# Fitting a nanobody to a staphylococcal sigma factor

How can a binder cover a patch of oily side chains while also accommodating the charges around it? Burying nonpolar surface is generally favorable, but a charged group taken out of water needs a partner. This is the problem posed by a largely helical site on a Staphylococcus sigma factor, a protein that directs RNA polymerase to promoters.

The structures here are models, and every effect on binding comes from a calculated score for the interface rather than from measurement.

Target sequence: MLQRTNHQEPTPVSKSTWQDIHFLIDLLEKLQPHILKCLNHFSIHPDDKEDLQQEIFFKLFKALRQFDFSKEIPLAHYVNRTIKNAKNDYIRKKLADLRRQRLLENEMLISVQMLRQARQTDEIILKKKH

Starting nanobody: QVQLVESGGGLVQAGGSLRLSCAASESISSFLGIGWFRQAPGPEREFVATIRWRGGRTYYRNSVKGRFTISRDNAKNTVYLQMNNMKPEDTAVYYCAALTLDLDDGTLRYNYWGQGTQVTVSS

The two are predicted to dock like this:
């Protein structure tokens, strides 16, 4: 929760104020332990963890550069929602990948069975000519 | 615990100068920035100046631009406010505050405040 006294904070990042990009990077870097904590709570493959962390970093960077930090913003809620959405997208992609792998395994199994049946048929034909 | 201690306040004639110091009990790299606020007689505390940790970018209240300069000494964990060409309306209790990120919920706030130092500008 942003706490404000009766004052105006410095002008926040706007579309023309690229100059305070360092604040956004500092904020996002300080958010990394929170993000990693959220990723540990969910069953995410260790090999994918860094990629997902980086994806969340870029999503937050794009979103936060448009915010006026001189006003109250539900930053915590927005950050946690972005993390949750990225985790859900990861889960959907993993389920789709697993479904595809299962289809390929079934196709391979069927192909092996078809080759075995063709070989057995060829052996029967050869015996009959004999 | 994080502690911020202001010093350097006092009495100064109009047109004079003072330098305030804000010493932090831990590295200022742990904060997103350190700012100065002031409270004149009355209910409201107002922003004066801030310095961001990364990049060192500074921001000032319009009424103090060109007169006040915020700076830092990372080795001493200290932030300074150089106040020049002071006016009676600058009379206030000055506070330093640290902008932090709560790692548990991602909340930005000025979570740590010093006890304040009195600055009085006589005409």
């Amino acid at each position: 929760m942003l706490q404000r006294t009766n004052h105006q904070e410095p002008t926040p990042v706007s579309k023309s104020t690229w100059q305070d990009i360092h604040f956004l990077i500092d904020l996002l870097e300080k958010l990394q332990p929170h993000i990693l904590k959220c990723l540990n709570h969910f069953s995410i493959h260790p090999d994918d963890k860094e990629d997902l962390q980086q994806e969340i970093f870029f999503k937050l960077f794009k979103a936060l550069r448009q915010f006026d930090f001189s006003k109250e913003i539900p930053l915590a809620h927005y950050v946690n929602r972005t993390i949750k959405n990225a985790k859900n997208d990861y889960i959907r992609k993993k389920l789709a990948d697993l479904r595809r792998q299962r289809l390929l395994e079934n196709e391979m199994l069927i192909s092996v069975q078809m080759l075995r049946q063709a070989r057995q048929t060829d052996e029967i034909i050869l015996k009959k000519k004999h | 615990q994080v502690q911020l201690v202001e010093s350097g306040g006092g009495l100064v004639q109009a047109g004079g100068s003072l330098r305030l110091s804000c010493a932090a009990s831990e590295s200022i790299s742990s904060f997103l920035g350190i700012g100065w606020f002031r409270q004149a007689p009355g209910p409201e505390r107002e922003f004066v100046a801030t310095i961001r940790w990364r990049g060192g970018r500074t921001y000032y209240r319009n009424s103090v631009k060109g007169r006040f300069t915020i700076s830092r000494d990372n080795a001493k964990n200290t932030v300074y406010l150089q106040m020049n060409n002071m006016k009676p309306e600058d009379t206030a209790v000055y506070y330093c505050a640290a902008l932090t990120l709560d790692l548990d919920d991602g909340t930005l706030r000025y979570n740590y405040w010093g006890q304040g130092t009195q600055v009085t500008v006589s005409s």

Numbering is sequential along each chain, without an antibody numbering scheme. Each variant makes one change to the nanobody and is compared with the working design, the best so far.

## L32->A

In CDR1, L32 rests against the target's F23, D26, L27 and K30. Shortening it to alanine is predicted to impair binding. The variant has no reliable pose, but a lone methyl group probably covers too little of this helix face.

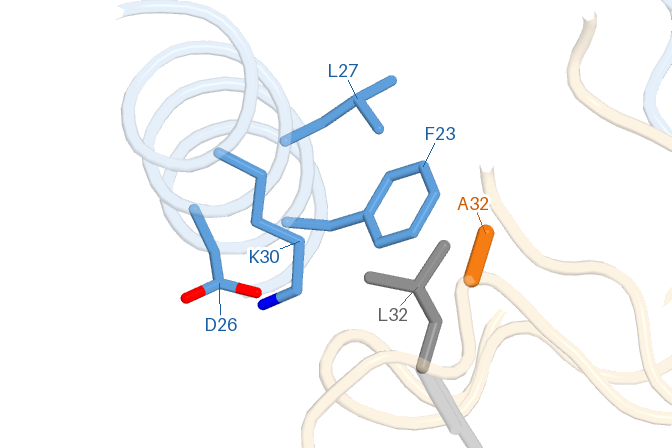
L32->A beside target F23, D26, L27 and K30, with the old side chain gray, the new one orange and target residues blue. Here and below, any dashes link polar atoms that lie close in one sampled model; the discussion ignores those that don't recur across predictions.

## F31->W

Neighboring F31 only grazes target D26 and K30. With tryptophan here, the variant scores below the working design. Its placement is uncertain, and such faint original contacts do not explain the loss.

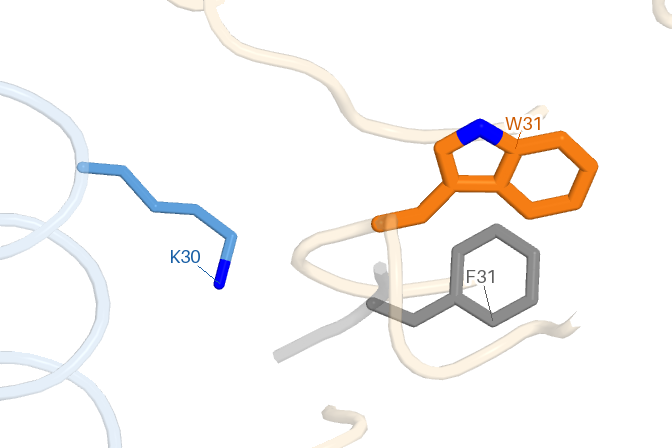
F31->W near target K30.

## D105->T

D105, in CDR3, lies at the fringe of target H34, A76 and N80. The predicted effect of threonine is negative. No dependable pose emerges. Aspartate often stabilizes turns, so the cost may lie in the loop's shape.

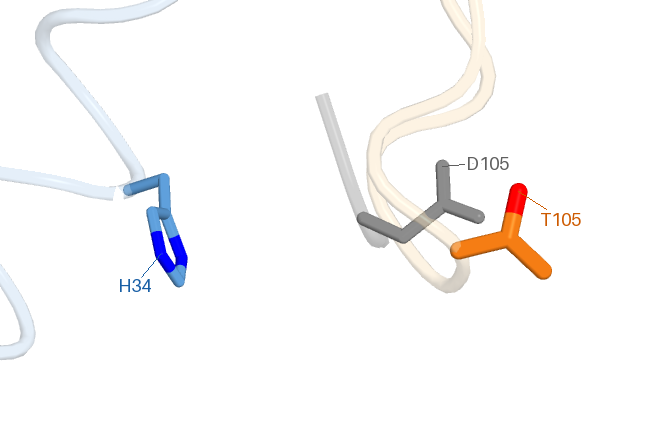
D105->T near target H34.

## Y59->A

Y59 of CDR2 leans on target D20 and hydrogen-bonds to it. Alanine is predicted to diminish binding greatly. The complex cannot be modelled with confidence. Ring and hydroxyl disappear together, so either or both could matter.

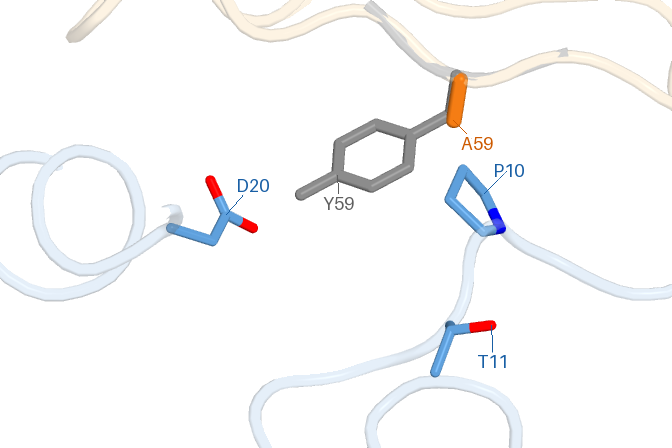
Y59->A overlaid on the earlier pose, with target P10, T11 and D20.

## L101->F

L101 in CDR3 contacts target L27, K30 and L31. Phenylalanine scores about level, so leucine stays. In a shifted pose, the ring keeps L27 and L31 and trades K30 for L75 and A76. Nanobody R52 gains a salt bridge to target E9, while L103 loses its backbone hydrogen bond to target H34 and D104 its salt bridge to target K37. Gains and losses may simply cancel.

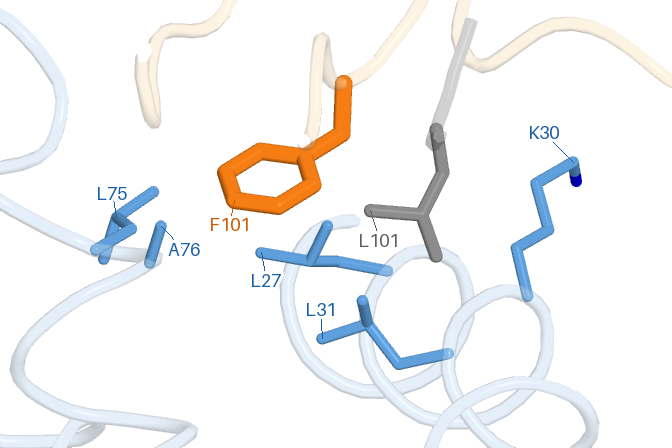
L101->F among target L27, K30, L31, L75 and A76.

## T50->L

T50 in CDR2 makes no consistent contact with the target. The leucine variant is inferior by the score. It lacks a trustworthy pose, and there is no lost contact to blame, although extra bulk could disturb nearby nanobody side chains.

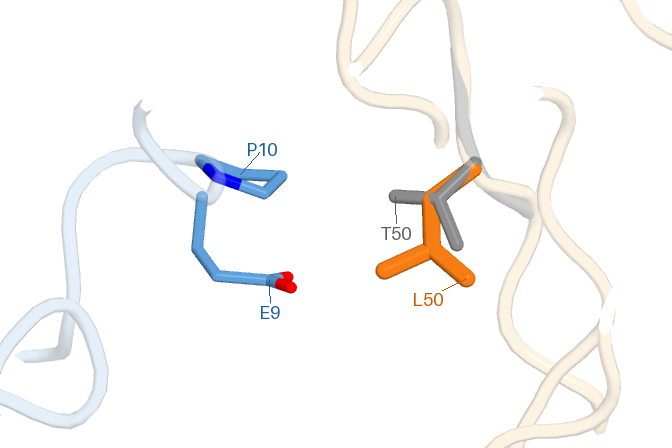
T50->L overlaid on the earlier pose, with target E9 and P10.

## W53->I

W53, also in CDR2, only brushes target D26 and K30. Isoleucine is predicted to improve binding, and the change enters the working design.

I53 itself has no steady target contact, but the pose moves. Nanobody R52 now hydrogen-bonds to the backbone of target F69, and the backbone of G55 to target Q19. Meanwhile, L99 leaves target F23 and D104 loses its salt bridge to target K37. The benefit seems indirect: removing a bulky ring may let CDR2 settle more comfortably.

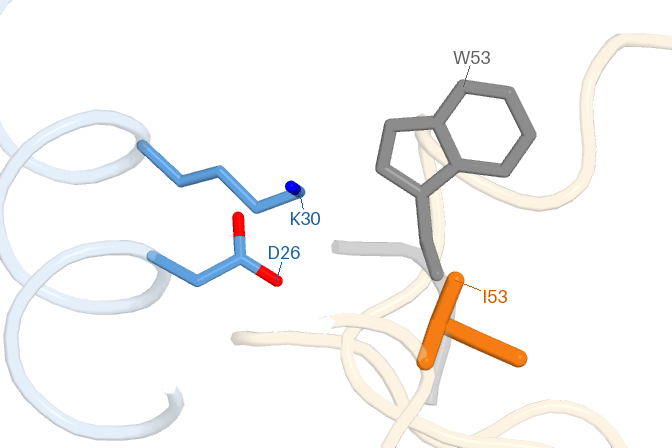
W53->I near target D26 and K30.

## R57->E

R57 in CDR2 lies against target Q19 and forms a salt bridge with D20. Reversing its charge gives a strongly negative predicted effect. No pose is credible, and the likely cause is repulsion between the new carboxylate and that of D20.

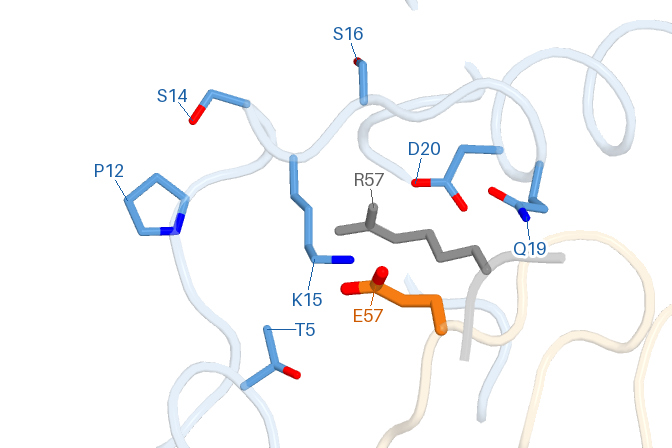
R57->E with surrounding target residues, including S16, Q19 and D20.

## G55->D

The backbone of G55 hydrogen-bonds to target Q19. The aspartate variant scores far below the working design. Its pose is unresolved. Glycine permits tight turns and close approach, and aspartate may hinder both while bringing charge to an already acidic helix.

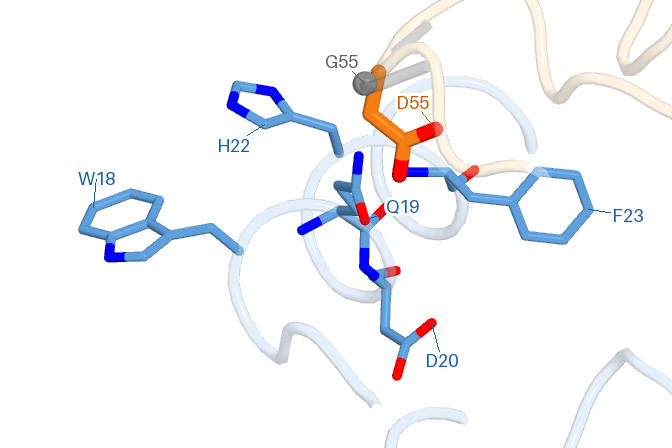
G55->D overlaid on the earlier pose, with target W18, Q19, D20, H22 and F23.

## R52->A

R52 touches target F23 and hydrogen-bonds to the backbone of target F69. Trimming it to alanine is predicted to boost binding, so this change is carried forward too.

A52 still meets F23, and the nanobody repositions. Its framework residue F47 now contacts target F69 and S70, and its T50 reaches F69. The backbone hydrogen bonds from S29 to target K30 and from G55 to target Q19 are lost, as is Y59's contact with target S70. Plausibly, the long, charged arginine was preventing closer nonpolar packing around F69.

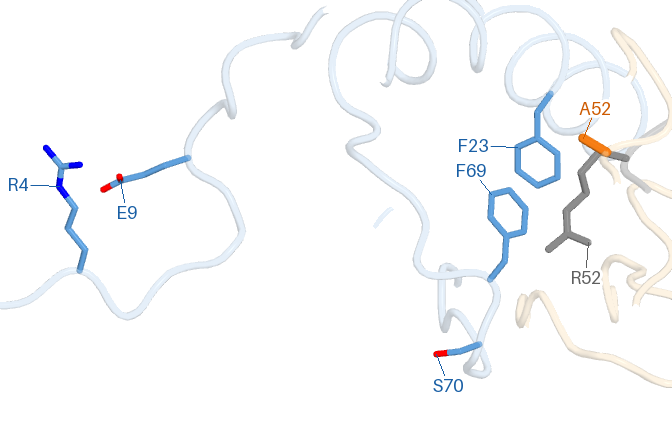
R52->A with target R4, E9, F23, F69 and S70.

## L32->W

L32 still sits against target F23, D26, L27 and K30. Tryptophan is predicted to impair binding severely. No convincing pose is found. Since alanine also fares poorly, the space appears to need filling but to have a limit that the double ring exceeds.

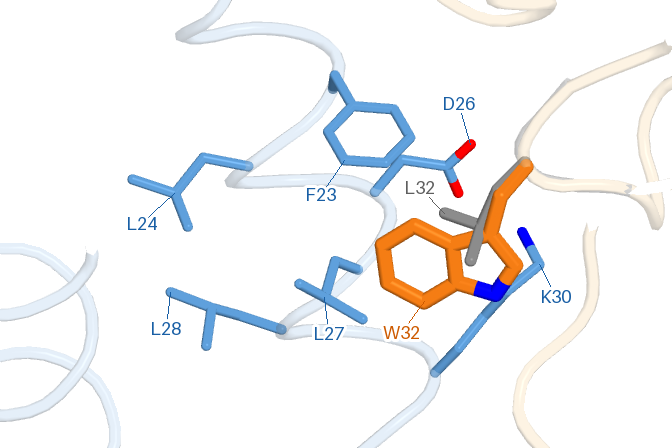
L32->W overlaid on the earlier pose, with target F23, L24, D26, L27, L28 and K30.

## R54->S

R54 in CDR2 contacts target H22 and D26 and forms salt bridges with D26 and E29. Serine leaves the score essentially unchanged, and arginine is retained. S54 keeps the contacts with H22 and D26 without the salt bridges. Those ion pairs may add little, as is common where water competes for the charges.

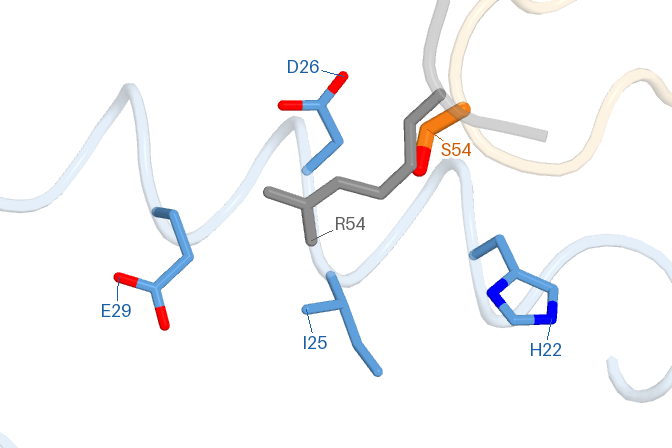
R54->S beside target H22, I25, D26 and E29.

## G106->L

G106 in CDR3 makes backbone-to-backbone hydrogen bonds with target L75 and A76. The leucine variant is far superior by the score and becomes the working design.

L106 keeps the bond to L75 and, although the one to A76 goes, nestles against target H34, A76 and V79. Elsewhere, G55 regains its hydrogen bond to target Q19, R57 loses one to Q19, and L99 and L108 lose contact with target F23. The gain most likely comes from burying a largely nonpolar surface that glycine leaves uncovered.

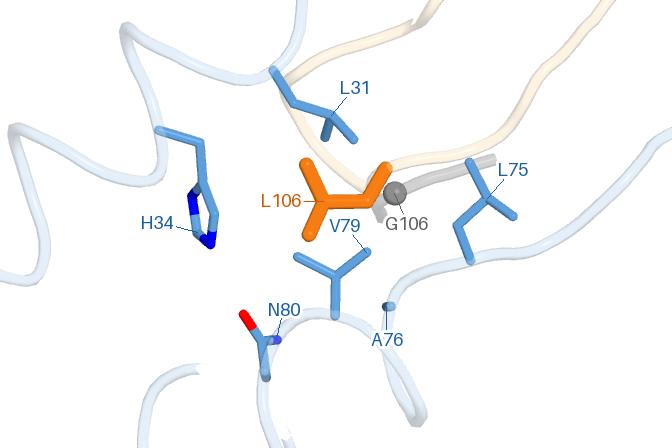
G106->L among target L31, H34, L75, A76, V79 and N80.

## S30->T

S30 in CDR1 makes only glancing contact with target K30. The predicted effect of threonine is neutral, so serine remains. T30 is just as peripheral, which probably leaves its extra methyl group little to do. Farther away, nanobody L108 picks up target L75.

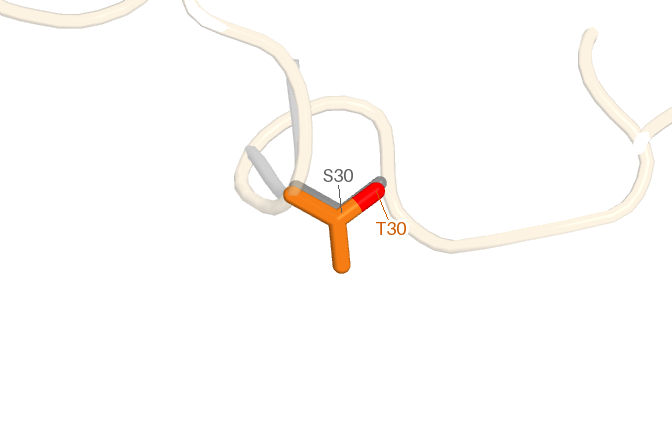
Close-up of S30->T, with no target residue near enough to draw.

## R57->A

R57 now contacts target Q19 and D20, still forming the salt bridge with D20. Alanine scores on a par with the working design and is not adopted. A57 touches only Q19, while nanobody L99 and L108 gain contacts with target F23 and L75, respectively. The salt bridge thus seems dispensable, suggesting that glutamate's earlier penalty comes mainly from adding negative charge.

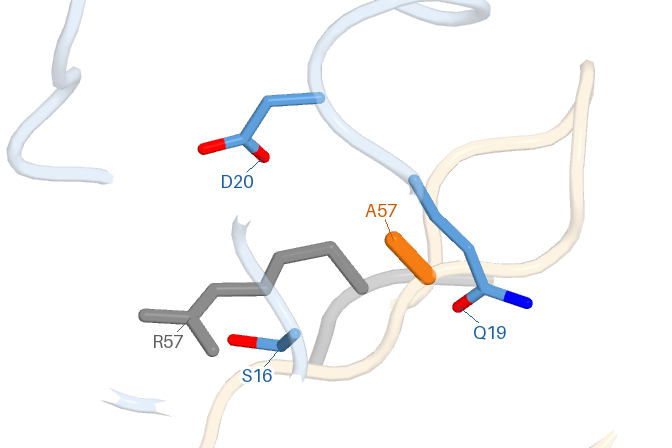
R57->A beside target S16, Q19 and D20.

## L32->F

L32 continues to cover target F23, D26, L27 and K30. Phenylalanine is predicted to leave binding much the same, and leucine is kept. F32 meets the same residues. Nanobody L108 exchanges target F67 for L75, and R54 loses its salt bridge to target E29. A single ring evidently fits within the size range this spot tolerates.

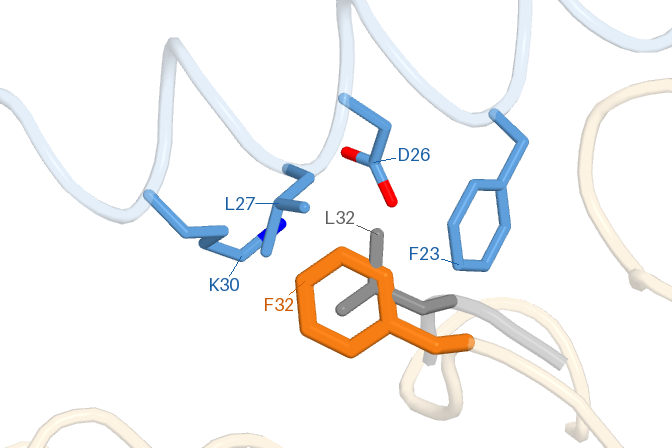
L32->F against target F23, D26, L27 and K30.

## The resulting design

The best design combines W53->I, R52->A and G106->L. It scores far above the starting nanobody, and its interface is modelled with confidence.

Final nanobody: QVQLVESGGGLVQAGGSLRLSCAASESISSFLGIGWFRQAPGPEREFVATIAIRGGRTYYRNSVKGRFTISRDNAKNTVYLQMNNMKPEDTAVYYCAALTLDLDDLTLRYNYWGQGTQVTVSS

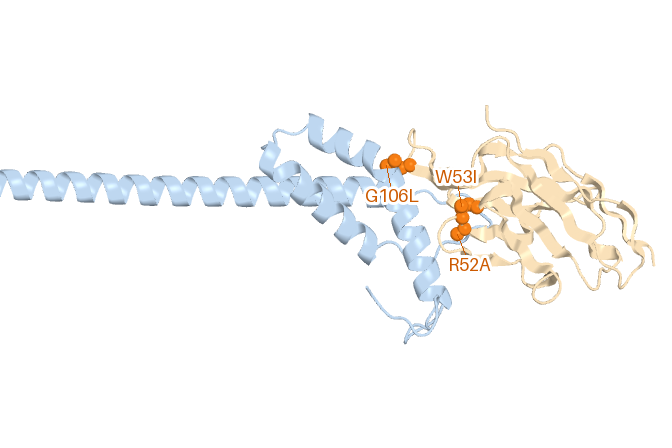
The final complex, with the target pale blue, the nanobody pale orange and the changed side chains as orange spheres.

## What this target wants

The predictions favor nonpolar side chains of the right size: leucine or phenylalanine at nanobody position 32, over target F23 and L27, and at 101, against target L27 and L31. The largest predicted gain comes from leucine at 106, against target H34, A76 and V79. Nanobody F47, Y59 and L99 gather around target F69, while L106 and L108 pair their backbones with target L75 and I73.

In CDR2, the models prefer alanine to arginine at 52 and isoleucine to tryptophan at 53. They also favor keeping G55, and Y59 with its hydrogen bond to target D20. The salt bridges from R54 and R57 appear optional.

The predictions argue most strongly against acidic residues at 55 or 57, near target Q19 and D20, alanine at 59 and tryptophan at 32. Alanine at 32, tryptophan at 31, leucine at 50 and threonine at 105 are also disfavored.